# A minibinder for the strand surface of a VOC domain

The surface we are looking at is built mostly from strands, bordered by loops and a short stretch of helix. It mixes methionines and an aromatic ring with polar and charged side chains, and it belongs to a VOC domain-containing protein from the Parcubacteria group.

Target sequence: MIAHVSIHVLNYEKSKDFYTKALAPLGYEVVMDMSQHKVTGFGVKGMPDFWIIERKENSGGEHAAILVGDKSMVDKFYKAALEAGGKDNGAPGIREEYSPDYYAAFIFDLDGNNIEAVCFK

Our 66-residue starting binder: NLVIRFYIFDEEDMERFKKAMRDWAQKYLGITEEEFKEMMKEYGFENSEGVVALMYELAELLRELR

The predicted pose of the binder on its target:
């Protein structure tokens, strides 16, 4: 399975800085930088699968989940996202209502989009 | 790593991605507008699967140059 998501952001430059910092603990880096078009693709090992695109209307309220390798990565994402200016939407922990092995953290980005890091076990 | 696939496209996003990919490919790969049009025909830009496939191809080409 391949994840591909576009997140609408209100301010491209601020959100690019936010995601650069928040996604770094997950091994993400800027892969395709299309700043002239207010678009950036982040990815691991040169494969972009997390995109931001500036849109002045209808930004916020979107949800993306990033599957990560272990609980430590979930914890590091949460910390880095908050330090970069995100807002808490669910501290790292087991989400028993989903499944016994579902370990996740949730944050709001600068525009209120719900970004989740999750691992199983 | 398991990657969960989600597509979030509407018509406005689709057109902006096409335009951005064209300009990016020209700037970083030296792919002409005509070559890019041929790639779009090959991958089929009628749906998100074709756009994703072309995007991965462009990313792969860049990785080979680095």
């Amino acid at each position: 399975m391949i994840a591909h998501v576009s997140i609408h952001v209100l301010n491209y430059e601020k959100s690019k800085d936010f995601y650069t910092k928040a996604l770094a603990p997950l091994g993400y880096e800027v892969v395709m930088d299309m700043s002239q078009h207010k678009v950036t693709g982040f990815g691991v090992k040169g494969m972009p699968d997390f995109w931001i695109i500036e849109r002045k209307e209808n930004s916020g309220g979107e949800h993306a989940a990033i599957l990560v390798g272990d609980k430590s990565m979930v914890d590091k994402f949460y910390k880095a996202a908050l330090e970069a200016g995100g807002k808490d939407n669910g501290a790292p922990g087991i989400r028993e209502e989903y499944s016994p092995d579902y370990y996740a953290a949730f944050i709001f980005d600068l525009d209120g989009n719900n970004i989740e890091a999750v691992c199983f076990k | 790593n398991l990657v969960i696939r989600f597509y979030i496209f509407d018509e406005e996003d689709m057109e902006r991605f096409k335009k951005a990919m064209r300009d990016w490919a020209q700037k970083y790969l030296g792919i002409t507008e005509e070559e890019f049009k041929e790639m779009m025909k090959e991958y089929g830009f009628e749906n998100s699967e074709g756009v994703v496939a072309l995007m991965y191809e462009l990313a792969e080409l860049l990785r080979e140059l680095r």

Every structure and outcome here is a model's prediction, and none comes from an experiment. Each trial mutates the best design so far, which we call the reference, and is compared with it. Mutations always belong to the binder.

## The binder's helices and the target's strands

We begin with I4Y in the binder's opening loop, and V52S and M55I in its third helix. The starting design cannot be placed reliably, so we have no earlier contacts. The variant is predicted to bind more tightly and becomes the reference. Binder Tyr4 lies against target Ile2, Ser52 grazes target His4, and Ile55 nestles among target His4, Pro48 and Trp51. That nonpolar fit may help anchor the helix, though the mutations share the credit.

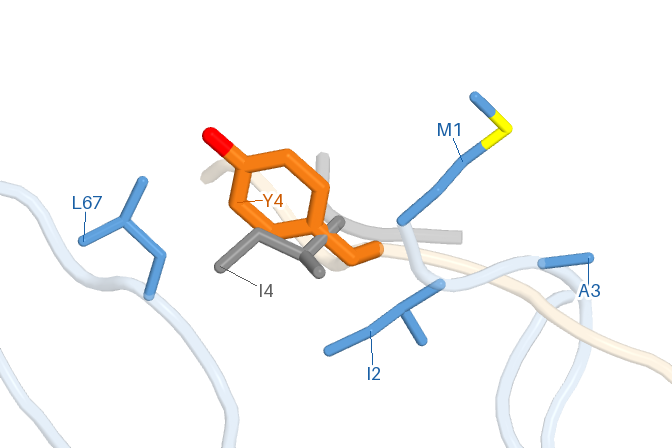
I4Y near target Met1, Ile2, Ala3 and Leu67, with the old side chain gray, the new one orange and target residues blue. Dashes in these pictures mark polar contacts in a single prediction; the discussion ignores those that don't recur across predictions.

Next come M21L, A53R and Y56D. Binder Met21 touches target Met32 and Met34, Ala53 has no regular partner, and Tyr56 leans on target Met47. This set is computed to be favorable, and we carry it forward. Leu21 keeps Met34, Arg53 remains unpartnered, and Asp56 keeps Met47 while hydrogen-bonding to target His4. That bond is a plausible, unproven source of the gain.

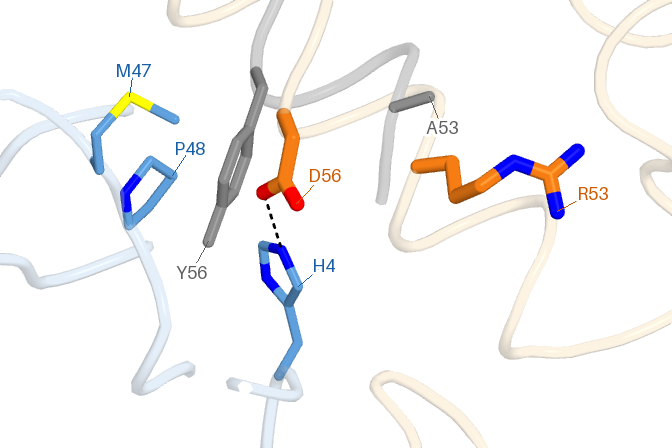
Y56D and A53R, with target His4, Met47 and Pro48.

Now take E12K, F17E and D56W. Binder Glu12 forms a salt bridge with target Arg55, Phe17 rests on target Val39 and Trp51, and Asp56 holds His4. The trio is predicted to weaken binding greatly, and the reference stays. No reliable pose remains. Placing lysine beside arginine, putting a charge on a greasy patch and swapping a small acid for a bulky ring could each be responsible.

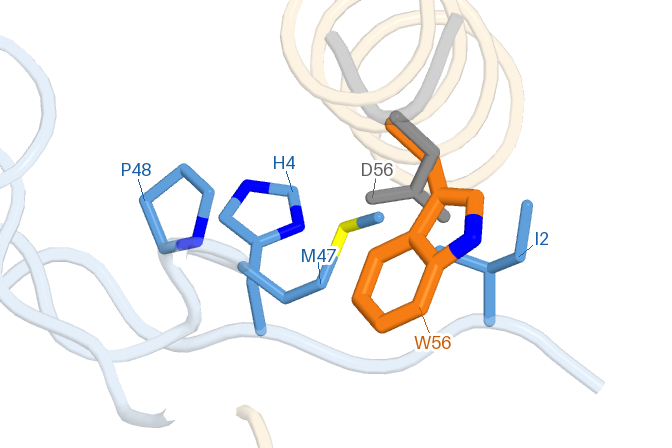
D56W beside target Ile2, His4, Met47 and Pro48.

R63I stands alone, replacing an arginine that only skims target Lys45, Gly46 and Met47. It is predicted to be helpful and joins the reference. Ile63 settles against Gly46 and Met47, and binder Glu60 also reaches Met47. A compact hydrocarbon probably suits this methionine better than a positive charge near a lysine does.

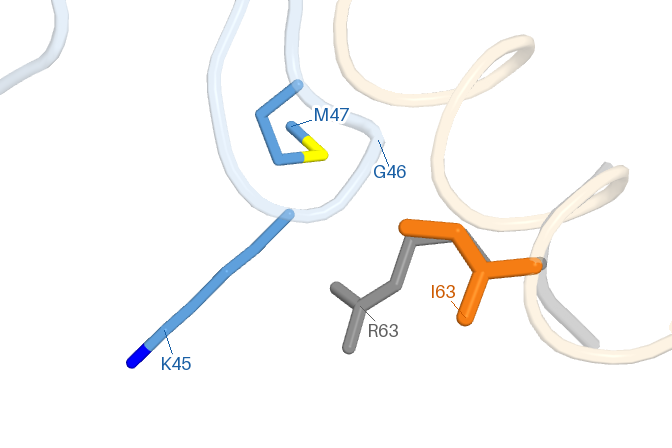
R63I at target Lys45, Gly46 and Met47.

The following trial combines A20G, D56E and E60D. Binder Ala20 contacts target Met34 and His37, Asp56 bonds to His4 and touches Ile2 and Met47, and Glu60 lies along Met47. Conservative as they look, these mutations are computed to be unfavorable, so we drop them. Gly20 and Asp60 hardly reach their partners, while Glu56 keeps only Met47. Side-chain length may matter here, and glycine may also loosen the helix.

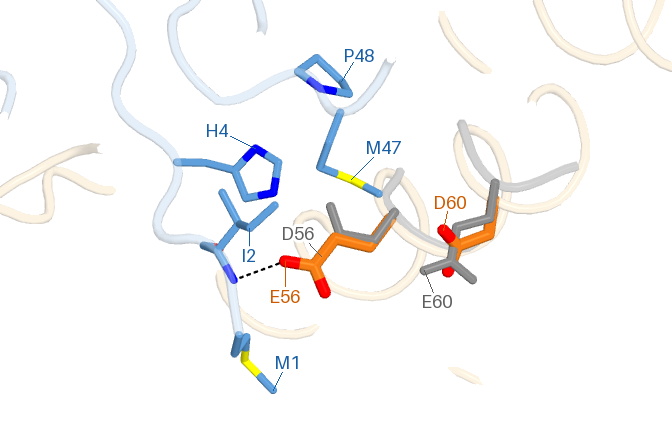
D56E and E60D among target Met1, Ile2, His4, Met47 and Pro48.

## The opening loop and the region around target Arg55

With I8M, we change a loop residue that just brushes target Ser6. Predicted binding is about the same, and isoleucine stays. Met8 reaches target His4 and Trp51 and makes a backbone hydrogen bond to Ser6, so extra contacts need not bring a gain.

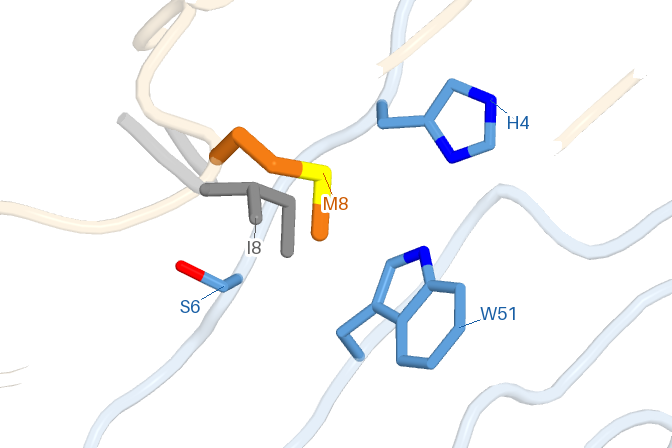
I8M with target His4, Ser6 and Trp51.

Consider V3I, R5K and D10P. Binder Val3 grazes target Ala3, Arg5 grazes Ala3 and His4, and Asp10 pairs with target Arg55. This design is predicted to bind more weakly and is set aside. Ile3 skims target Tyr102, Lys5 has no lasting contact, and Pro10 only brushes Ser6 and His8. Both Asp10's salt bridge to Arg55 and that of binder Asp13 disappear, a likely cost.

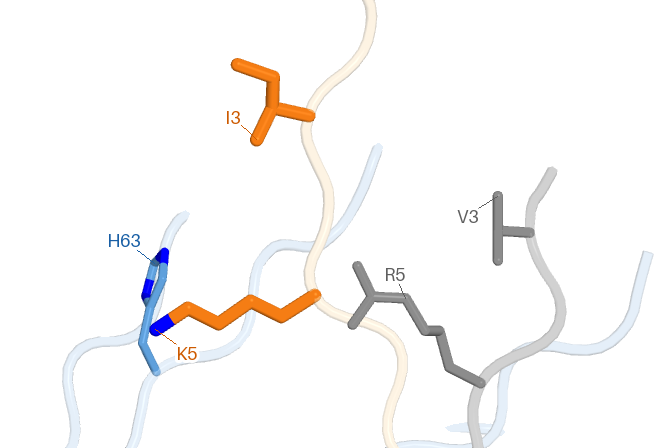
R5K and V3I near target His63, with the old binder laid onto the new pose.

D10S, F17I and D56L then replace the Arg55 partner, the ring on Val39 and Trp51, and the acid bonded to His4. Together they are predicted to be harmful, leaving the reference unchanged. Ser10 merely grazes target His8, Ile17 keeps only Val39, and Leu56 keeps only Met47. Asp13 again loses its salt bridge. Any of these losses could contribute.

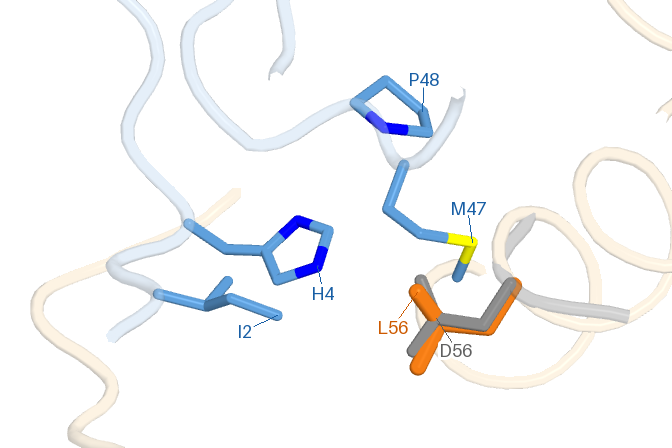
D56L alongside target Ile2, His4, Met47 and Pro48.

In R16I, the outgoing arginine lies against target Ile53 and hydrogen-bonds to the backbone of target Glu54. The swap is predicted to strengthen binding, and we keep it. Ile16 retains Ile53, while binder Tyr4 gains target His63 and binder Phe9 gains His4. Perhaps nonpolar packing, with less positive charge near Arg55, outweighs the lost bond.

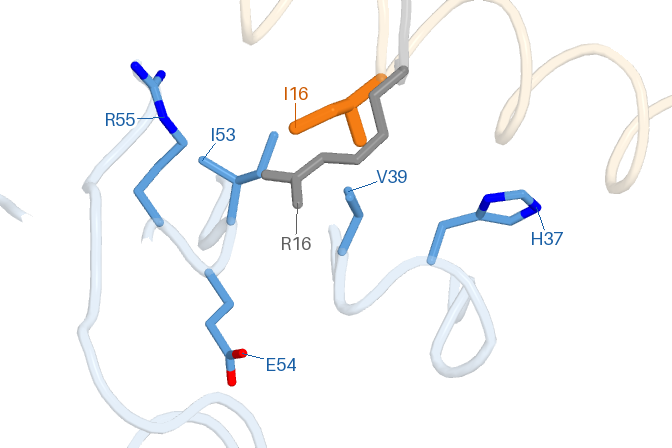
R16I amid target His37, Val39, Ile53, Glu54 and Arg55.

We return to the loop for I8P. In the current reference, binder Ile8 touches target His4 and shares a backbone hydrogen bond with Ser6. Proline is computed to be favorable and is adopted. Yet it only skims Ser6, and Ile16 loses Ile53 in this model. The contacts do not explain the gain, though proline might stiffen the loop in a useful shape.

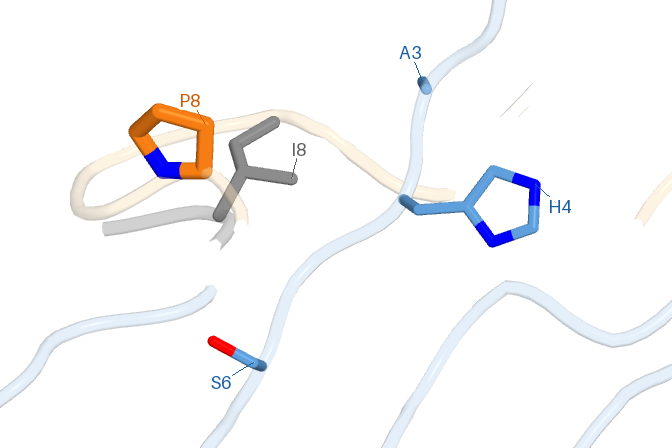
I8P next to target Ala3, His4 and Ser6.

## The chain ends and the interface edges

N1S, L2Q and R66Q alter both ends of the binder. Asn1 shares a backbone hydrogen bond with target Leu67, Leu2 touches target Val5, Asp49 and Ile66, and Arg66 has no steady partner. The result is predicted to bind more tightly and takes over as the reference. None of the new residues holds the target, but binder Phe6 now lies on His4 and Val5. Freeing the tip may let the loop settle differently.

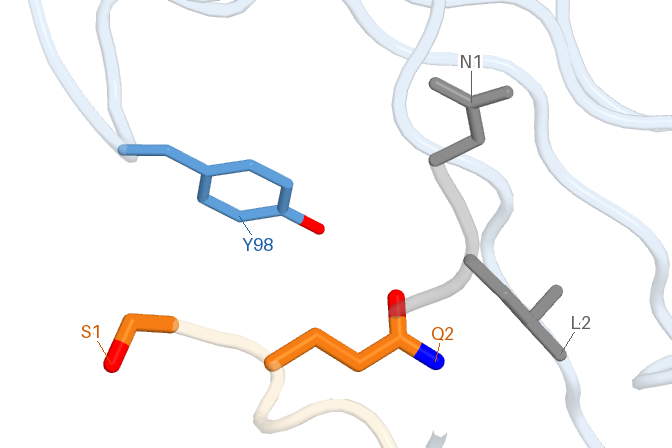
N1S and L2Q with target Tyr98, the old binder laid onto the new pose.

R5G removes a side chain resting on target His63. The mutation is predicted to be harmless but no improvement, so arginine remains. Gly5 lightly touches target Val5, His63 and Ala64. Binder Phe6 loses its packing as Tyr7 gains a backbone hydrogen bond with Ser6, and these shifts may cancel.

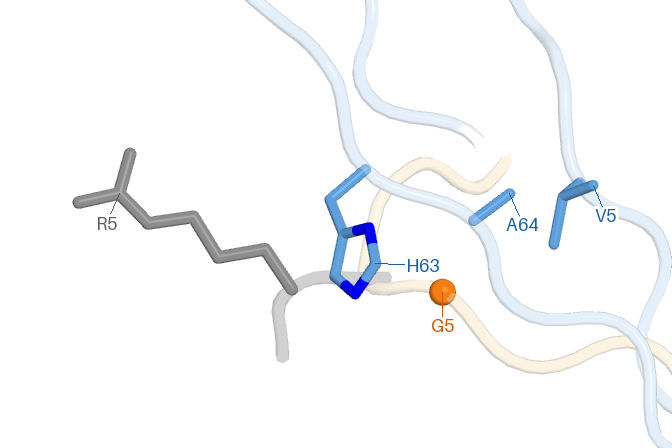
R5G by target Val5, His63 and Ala64, with the old binder laid onto the new pose.

What about E60L, where the glutamate lies along target Met47? Predicted binding is essentially unchanged, and we keep Glu60. Leucine makes the same contact, suggesting that the charge is dispensable.

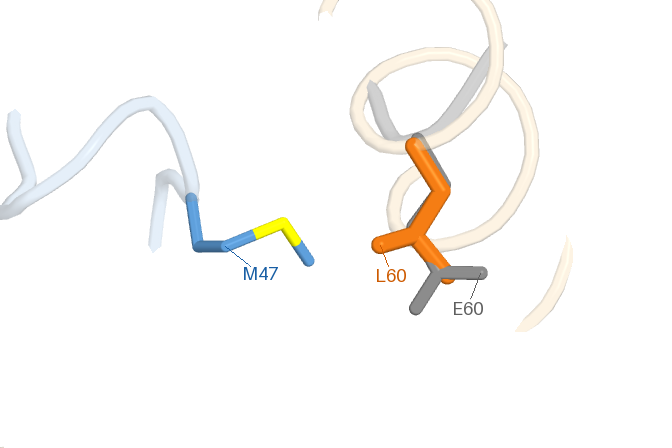
E60L beside target Met47.

Now we have F6M, P8Q and A20R. Binder Phe6 covers target Ala3, His4 and Val5, Pro8 has no consistent contact, and Ala20 sits against Met34 and His37. This combination is computed to be strongly unfavorable and is discarded. Its pose is too uncertain to read. Arginine may crowd the alanine's niche, or the loop may lose its shape.

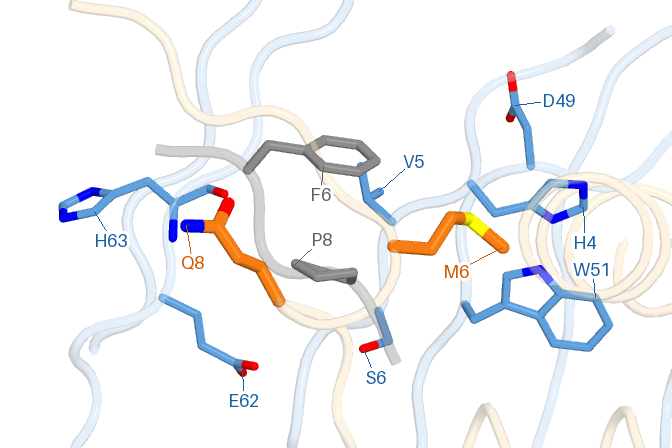
F6M and P8Q near target His4, Val5, Ser6 and Trp51, with the variant laid onto the earlier design's pose.

Then come Y7N, L21Y and L58A. Binder Tyr7 hydrogen-bonds to the backbone of target Gly61 and rests on Glu62 and His63, Leu21 meets Met34, and Leu58 grazes Met32. The variant is predicted to bind far more weakly, so the reference holds. Again no dependable pose emerges. Losing the loop's tyrosine, crowding Met34 or disturbing the binder's own packing are all possible causes.

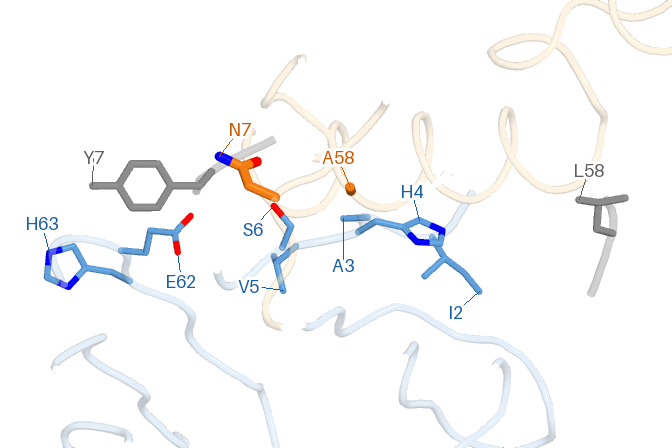
Y7N and L58A with target His4, Ser6, Glu62 and His63, the variant laid onto the earlier design's pose.

F6M appears again, with K19R and E60Q. Binder Phe6 covers target Ala3 through Val5, Lys19 brushes His37, and Glu60 touches Met47. The set is predicted to be neutral and is not retained. Met6 contacts target Met1 and Ala3, Arg19 still brushes His37, and Gln60 only skims Met47. Since methionine is tolerated here, F6M alone probably does not explain the earlier collapse.

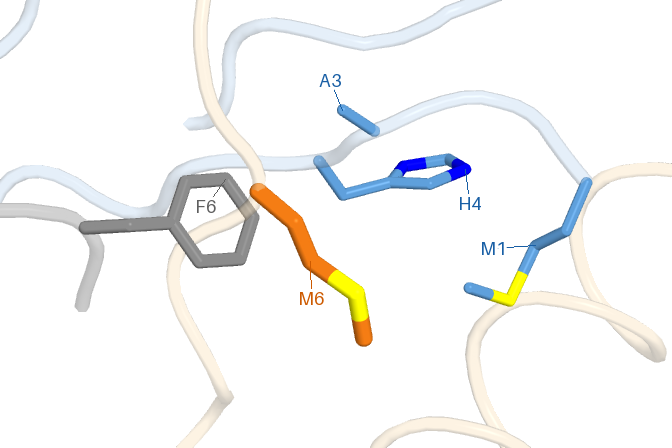
F6M at target Met1, Ala3 and His4, with the old binder laid onto the new pose.

## The whole interface

The best design is the reference established by N1S, L2Q and R66Q. It is predicted to bind far more tightly than the start, with a confidently modelled interface.

Its sequence: SQVYRFYPFDEEDMEIFKKALRDWAQKYLGITEEEFKEMMKEYGFENSEGVSRLIDELAELLIELQ

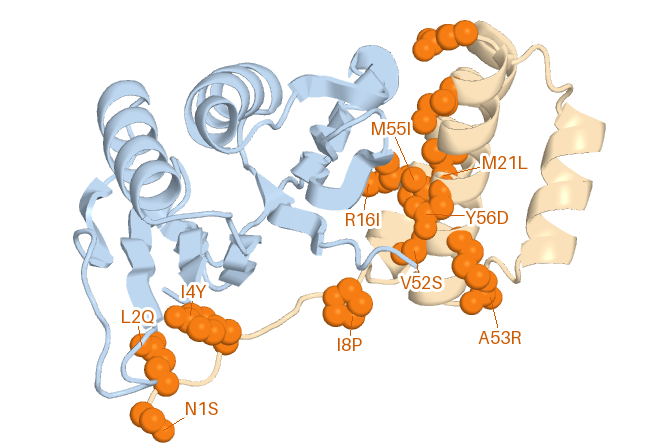
The final complex, with the target pale blue, the binder pale orange and side chains that differ from the start as orange spheres.

So what does this target want? The predictions favor nonpolar cover for its hydrophobic surface: binder Phe9, Phe17 and Ile55 around target Trp51, Leu21 and Trp24 on Met34, and a small Ala20 by Met34 and His37. The clearest evidence comes from single mutations, which favor isoleucine over arginine at binder positions 16 and 63, facing target Ile53 and Met47, and proline at 8.

They also favor well-placed polar partners: binder Asp10, Glu12 and Asp13 around target Arg55, the short Asp56 at His4, and Tyr7 reaching the Gly61 backbone. Binder positions 5 and 60 are more forgiving. The predictions argue against stripping acids from around Arg55, replacing Asp56, Phe17 or Tyr7, and adding bulk at 20 or 21, although each of these warnings rests on mutations made in groups.